Designing a minibinder for a bacterial N-acetyltransferase domain

How does a small protein grip a surface that mixes oily side chains, positive charges and exposed backbone? That is the problem posed by this site on a bacterial N-acetyltransferase domain-containing protein, and we approach it with an 85-residue minibinder. All structures here are predicted, and every verdict on binding is computed from them, not measured.

Target: MTQRRVSLIRHAYVQTVQRRKGIGEKLLRRLESMTAKPILIGTWSAAEWAIRFYEKNGYRALSRPETERLLRKYWSISERQIETSVVLANARWTS

Starting binder: GLYVRSYVGTYIDKDGNERMSVAIAIPKEKLEFSSPDEVEQAFQAEPENFELVIIAKFDDNITEEEAEKLAEELKEIAEEALANQ

Predicted starting complex, target first:
């Protein structure tokens, strides 16, 4: 039996007004606690605030070639969506 | 009180396997609902009044029961955070 190497989060994070400050971080920490595996997060590449949020929380955006490879491997999305998406990974991920 | 919309869903992965997912959405404005049914009705009527915070898709073999427990825990975390604002 082959164990899967990643847990996937597809995140549509929208920056909310200050009354929701900290919600995303708390939700992320809980999701991270459920697995010891690397976590990959796919989001819209133009979503700069979401990308900064994940980077502040220990994730790094992967290169264009690796993003495309992983999106094709683990996501079921169109080529146009692949072109406009980025993958971020936590520290558990090794290329 | 405030209610966060949470639900358990499924998706078909690249290998054709049915896998679990969990999603959390919260109202864009601070809204008070009397019950989870009211939250679901509000979401179905005007989904644009909700912002989607997380969709977690699991490639791990988690059960429906485990996914439901996680969805409930995430809902409680989000509701507690909203209540403390």
């Amino acid at each position: 039996m082959t164990q899967r190497r990643v847990s996937l989060i597809r995140h549509a994070y929208v920056q909310t007004v200050q009354r929701r400050k900290g919600i995303g971080e708390k939700l992320l920490r809980r999701l991270e606690s459920m697995t010891a595996k690397p976590i990959l997060i796919g989001t819209w590449s133009a979503a700069e605030w979401a990308i900064r949020f994940y980077e502040k929380n220990g994730y790094r955006a992967l290169s264009r070639p690796e993003t495309e490879r992983l999106l094709r491997k683990y996501w079921s999305i169109s080529e146009r969506q692949i072109e406009t998406s980025v993958v971020l990974a936590n520290a558990r991920w090794t290329s | 009180g405030l209610y966060v919309r949470s639900y358990v869903g499924t998706y078909i992965d690249k290998d054709g396997n049915e896998r679990m997912s969990v999603a959390i959405a919260i109202p864009k404005e601070k809204l008070e609902f009397s019950s989870p049914d009211e939250v679901e009705q509000a979401f179905q009527a005007e989904p644009e009044n909700f912002e989607l915070v997380i969709i977690a898709k699991f490639d791990d073999n988690i059960t429906e029961e485990e996914a439901e427990k996680l969805a409930e825990e995430l809902k409680e975390i989000a509701e507690e955070a909203l209540a403390n604002q």

Edited residues always belong to the binder, and the starting design is our first running best.

1. Q: Does arginine in place of Asn17 make the binder stick better?

A: No, predicted binding stays roughly where it was. Asn17, on the second strand, only grazes target Arg4, and arginine finds no lasting partner. The edit is dropped.

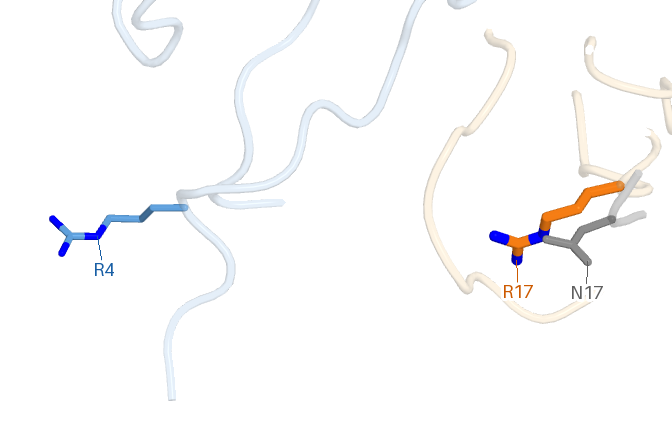
Arginine in place of Asn17 near target Arg4, with the old side chain gray, the new one orange and target residues blue. In every panel, a dashed line is a polar contact in that particular model; the text counts only contacts that most of the models share.

2. Q: How do valine in place of Phe43, methionine in place of Gln44 and tyrosine in place of Leu52 change affinity?

A: They are predicted to raise it. On the first helix, previously idle positions reach the target: Val43 brushes its Tyr13, and Met44 lies against its Trp44, a good match for a flexible, nonpolar chain. On the third strand, Tyr52 meets target Val14, Gly24 and Leu27, where leucine made only glancing contacts. We cannot yet divide the credit, and all three edits carry forward.

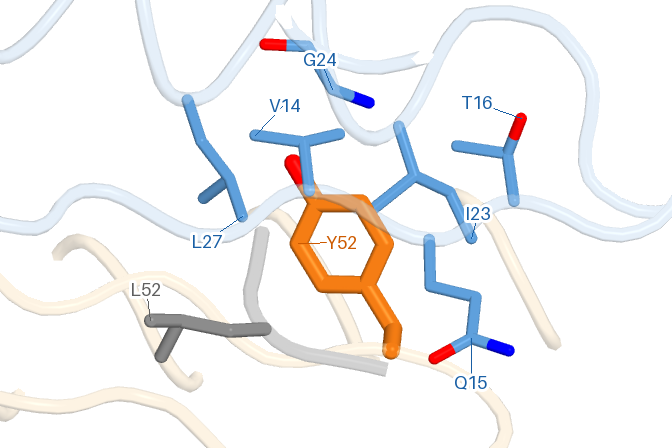
Tyrosine in place of Leu52 near target Val14, Gly24 and Leu27, with the old binder laid onto the new pose.

3. Q: Is the mutant with proline in place of Tyr11, histidine in place of Asp60 and phenylalanine in place of Ile77 an improvement or a regression?

A: A predicted regression. Histidine gives up the loop aspartate's hydrogen bond to target Ser7 and salt bridge to target Lys37. Phe77 keeps isoleucine's partners, target Lys26, Leu27 and Arg30. Pro11 makes no steady contact but might disturb its strand. Any could contribute, and none is kept.

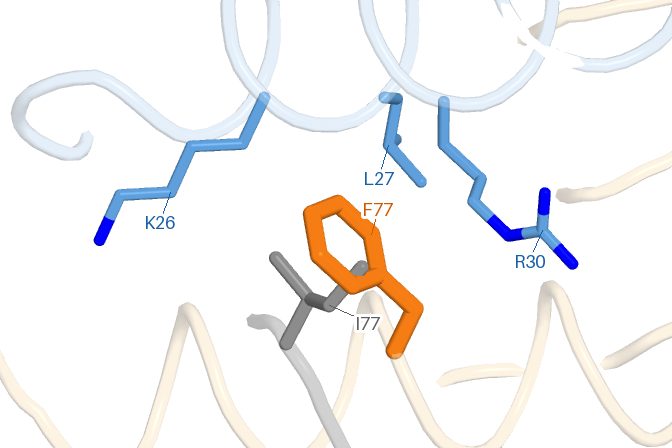
Phenylalanine in place of Ile77, with target Lys26, Leu27 and Arg30.

4. Q: Do valine in place of Ile24, isoleucine in place of Leu74 and tyrosine in place of Gln85 strengthen binding?

A: No, predicted binding is far worse, and the mutant cannot be placed reliably. In the running best, Ile24 grazes target Leu27, Gln85 rests on target Arg20, and Leu74, on the second helix, fits against target Leu27, Arg30 and Leu31. Isoleucine's branching may spoil that fit, but this is a guess.

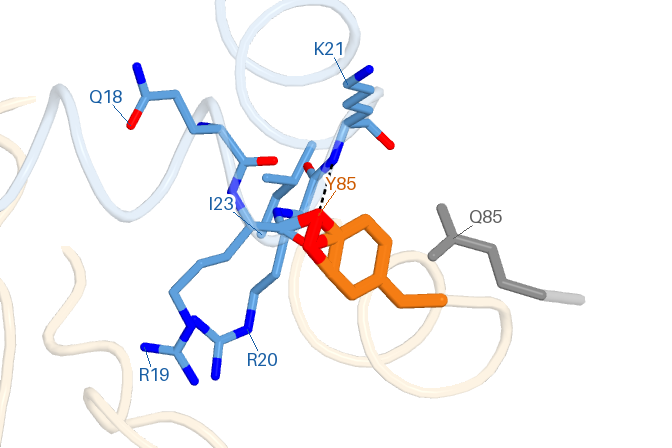
Tyrosine in place of Gln85, with target Gln18 through Lys21 and Ile23.

5. Q: How does leucine in place of Tyr52 change affinity?

A: It is predicted to raise it. Leucine keeps only the contact with target Leu27, but binder Ile24 now settles on that residue too, and binder Glu51 on target Gln18. Perhaps the smaller side chain lets its neighbours close in. This reversal is kept, and it suggests that the earlier gain came from the edits at 43 and 44.

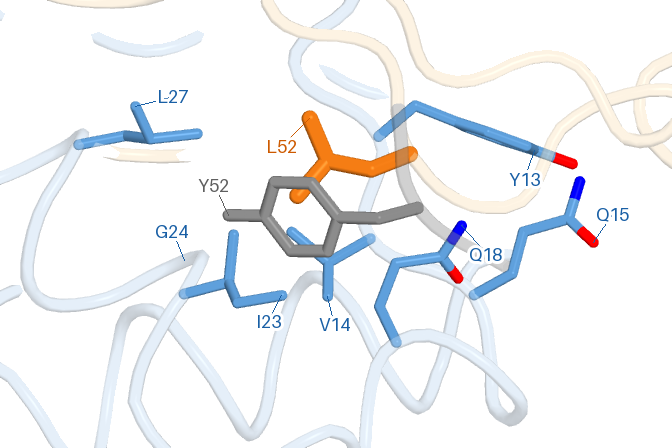
Leucine in place of Tyr52, near target Val14, Gly24 and Leu27.

6. Q: Is the mutant with threonine in place of Asp59 and tyrosine in place of Gln85 an improvement or a regression?

A: Neither; it is predicted to perform on par. In its loop, Thr59 preserves the hydrogen bond to target Val6's backbone, loses the one to Arg5 and touches Leu8. Tyr85 leaves target Arg20 and skims Lys21. Neither edit is kept, but tyrosine now seems a less likely culprit in mutant 4.

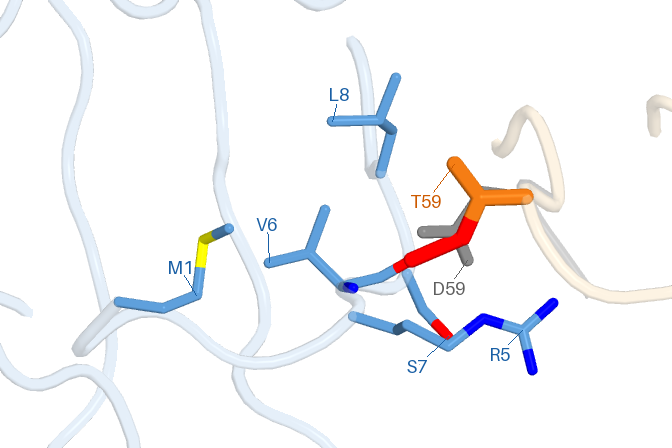
Threonine in place of Asp59, with target Arg5, Val6, Ser7 and Leu8.

7. Q: Do leucine in place of Lys14, glutamine in place of Leu52 and isoleucine in place of Ala81 tighten the grip?

A: No, predicted binding is far worse. Leu14 loses lysine's hydrogen bond to target Arg72's backbone and its contact with Tyr74. Gln52 moves from target Leu27 to Ile23, while Ile81 reaches beyond target Ile23 to Lys21 and Lys26. A polar amide on an oily patch, or crowding at 81, could explain the loss.

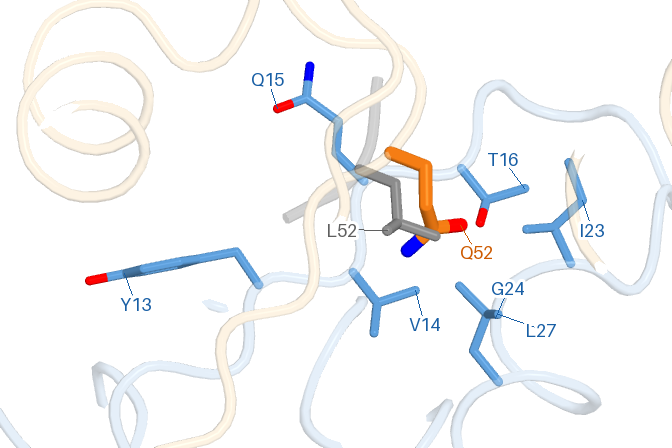
Glutamine in place of Leu52, near target Ile23 and Leu27.

8. Q: How does alanine in place of Asp59 change affinity?

A: It probably leaves predicted affinity unchanged. Alanine still touches target Val6, though the hydrogen bonds to target Arg5 and Val6 disappear. As with threonine, the negative charge seems dispensable. The running best stands.

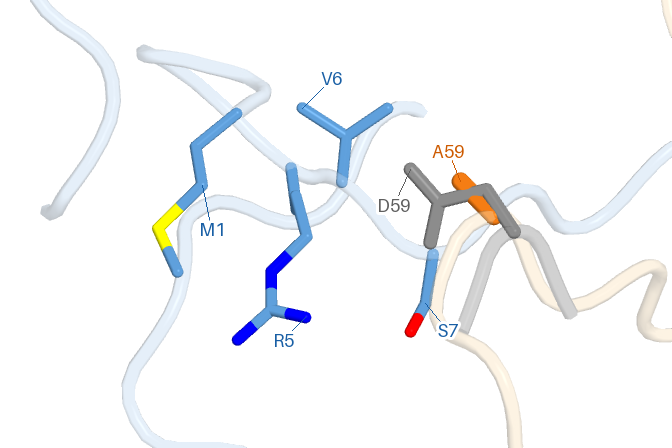
Alanine in place of Asp59, with target Arg5, Val6 and Ser7.

9. Q: Is the mutant with leucine in place of Glu40 and methionine in place of Glu51 an improvement or a regression?

A: Neither, by prediction. Leu40 surrenders a hydrogen bond to target His11, and Met51 exchanges target Gln18 for Val17. New nonpolar contact may offset the lost polar ones. Both edits are dropped.

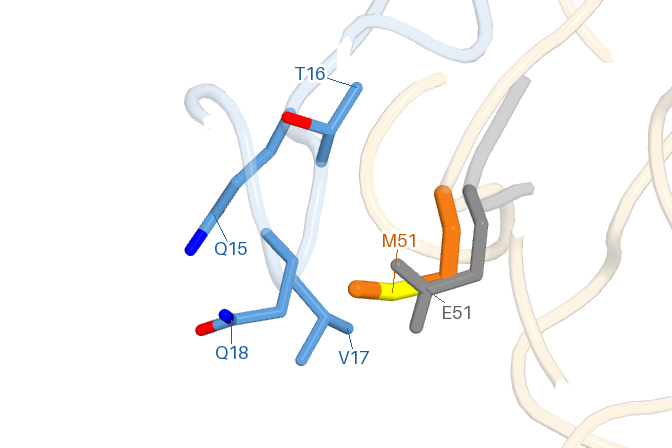
Methionine in place of Glu51, near target Val17 and Gln18.

10. Q: Does alanine in place of Ile55 make the binder stick better?

A: No, modelled binding stays about level. This third-strand residue pairs backbone to backbone with target Arg10 before the edit and target His11 after it. Such bonds need no large side chain, which may explain the tolerance. Isoleucine stays.

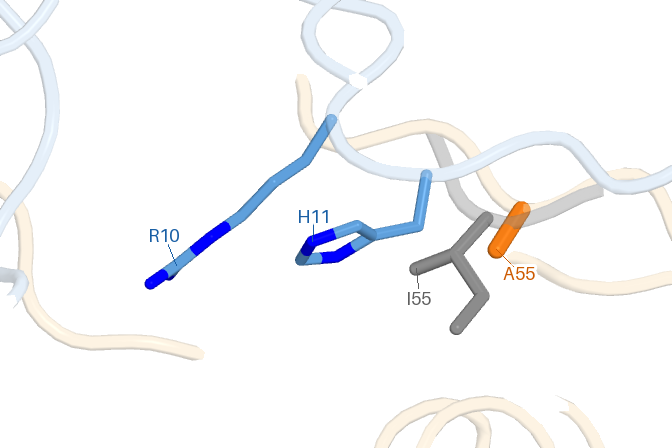
Alanine in place of Ile55, with target Arg10 and His11.

11. Q: How do proline in place of Glu48 and arginine in place of Val53 change affinity?

A: They are predicted to lower it. Position 48 has no steady contact either way, and Arg53 retains the backbone bond to target Tyr13, although binder Pro47 slips off that tyrosine. The contacts explain little; a stiffened loop or added positive charge might be responsible.

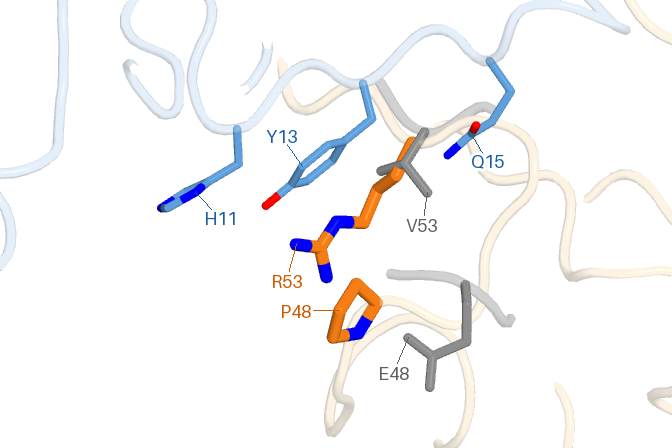
Arginine in place of Val53 and proline in place of Glu48, with target His11, Tyr13 and Gln15.

12. Q: Is the mutant with tyrosine in place of Ile24, isoleucine in place of Leu52 and alanine in place of Leu70 an improvement or a regression?

A: A large predicted regression. Tyr24 still meets target Leu27, but Ile52 leaves it and only brushes target Tyr13 and Gln15. On the second helix, Ala70 keeps target Met34 while losing Arg30 and Leu31. Thinner nonpolar packing is a plausible cause, though no edit is isolated.

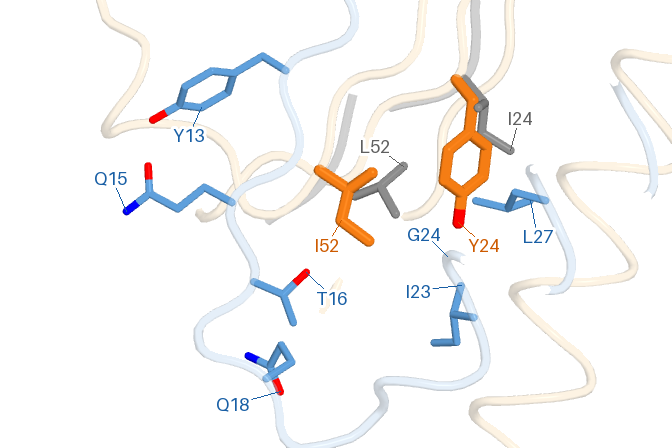
Isoleucine in place of Leu52 and tyrosine in place of Ile24, near target Tyr13, Gln15 and Leu27.

13. Q: Do lysine in place of Ile24, glutamine in place of Glu51 and glutamine in place of Leu82 strengthen binding?

A: No, predicted binding is far worse, with no trustworthy arrangement of the complex. Before the edits, Ile24 touches target Leu27, Glu51 target Gln18, and Leu82 target Arg20 and Ile23. Making two oily side chains polar could harm both the interface and the binder's fold.

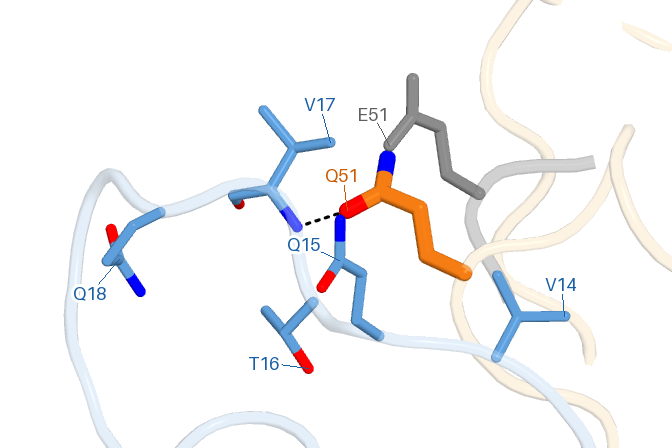
Glutamine in place of Glu51, with target Val14 through Gln18.

14. Q: How does proline in place of Lys14 change affinity?

A: The prediction leaves it about unchanged. This loop residue keeps target Tyr74 but loses Lys73 and the hydrogen bond to Arg72. That bond appears expendable, so its loss alone probably does not explain mutant 7. Lysine stays.

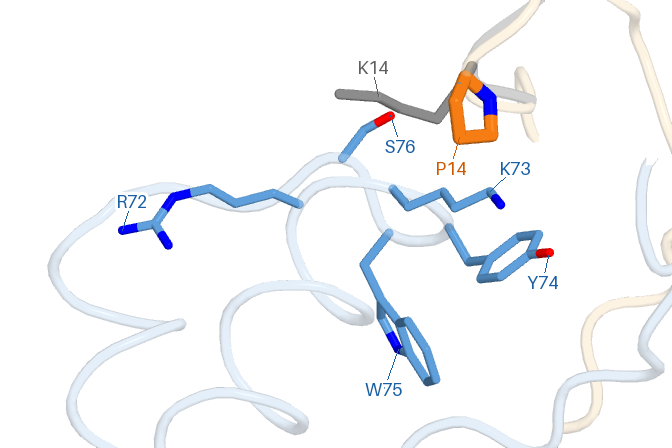
Proline in place of Lys14, with target Arg72, Lys73 and Tyr74.

15. Q: Is the mutant with lysine in place of Arg19 and threonine in place of Ile55 an improvement or a regression?

A: A predicted improvement. Arg19, on the second strand, sits near target Arg5, like charge beside like, whereas lysine makes no steady contact. Thr55 keeps the backbone pairing with target Arg10. Binder Asp59 and Asp60 gain hydrogen bonds to target Ser7, and Asp60 also bonds to target Thr35 while losing its salt bridge to Lys37. Reduced repulsion may help, but that charge pairing also vanished in mutants that gained nothing. Both edits carry forward.

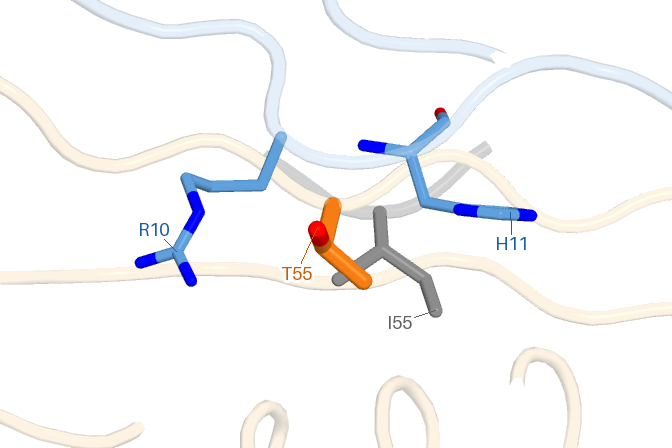
Threonine in place of Ile55, with target Arg10 and His11.

16. Q: Does aspartate in place of Glu51 make the binder stick better?

A: No, computed binding holds roughly steady. Glutamate leans on target Gln15, whereas the shorter aspartate pairs with it through the backbone, and binder Asp13 gains a salt bridge to target Arg5. The edit is dropped.

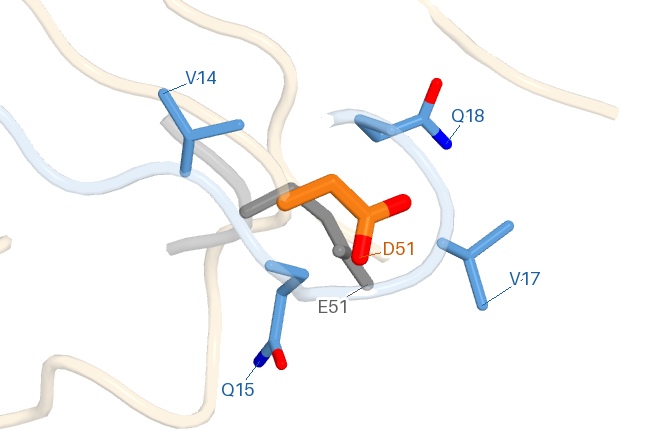
Aspartate in place of Glu51, with target Val14, Gln15, Val17 and Gln18.

The overall best is mutant 15, carrying Lys19, Val43, Met44 and Thr55. Its interface is modelled with confidence, and its predicted binding is far better than the starting design's.

Final binder: GLYVRSYVGTYIDKDGNEKMSVAIAIPKEKLEFSSPDEVEQAVMAEPENFELVITAKFDDNITEEEAEKLAEELKEIAEEALANQ

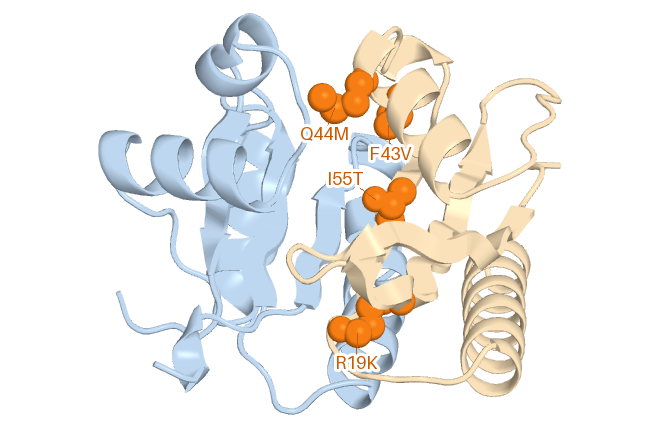
The final complex, with the target pale blue, the binder pale orange and side chains that differ from the start as orange spheres.

So what does this target want? The predictions favor nonpolar cover for its Ile23, Leu27, Leu31 and Met34, supplied chiefly by binder Ile24, Leu52, Ile54, Phe58, Leu70, Leu74, Ile77 and Ala81. At 52, leucine is favored over tyrosine. They also favor a strand whose backbone, at binder positions 53, 55 and 57, pairs with target Tyr13, Arg10 and Leu8.

Around that core, binder Asp15, Glu40 and Glu73 face target arginines, and Asp60 supplies hydrogen bonds. Val43 and Met44 are favored as a pair, with the methionine finally resting on target His11 and Gln81, and so are Lys19 and Thr55. Binder positions 14, 17, 51, 55 and 59 tolerate some variety.

The predictions argue against making the nonpolar core polar, trimming it or reshaping it. Every large loss involves such an edit, although always in company, so the warning applies to the patch more firmly than to any one residue.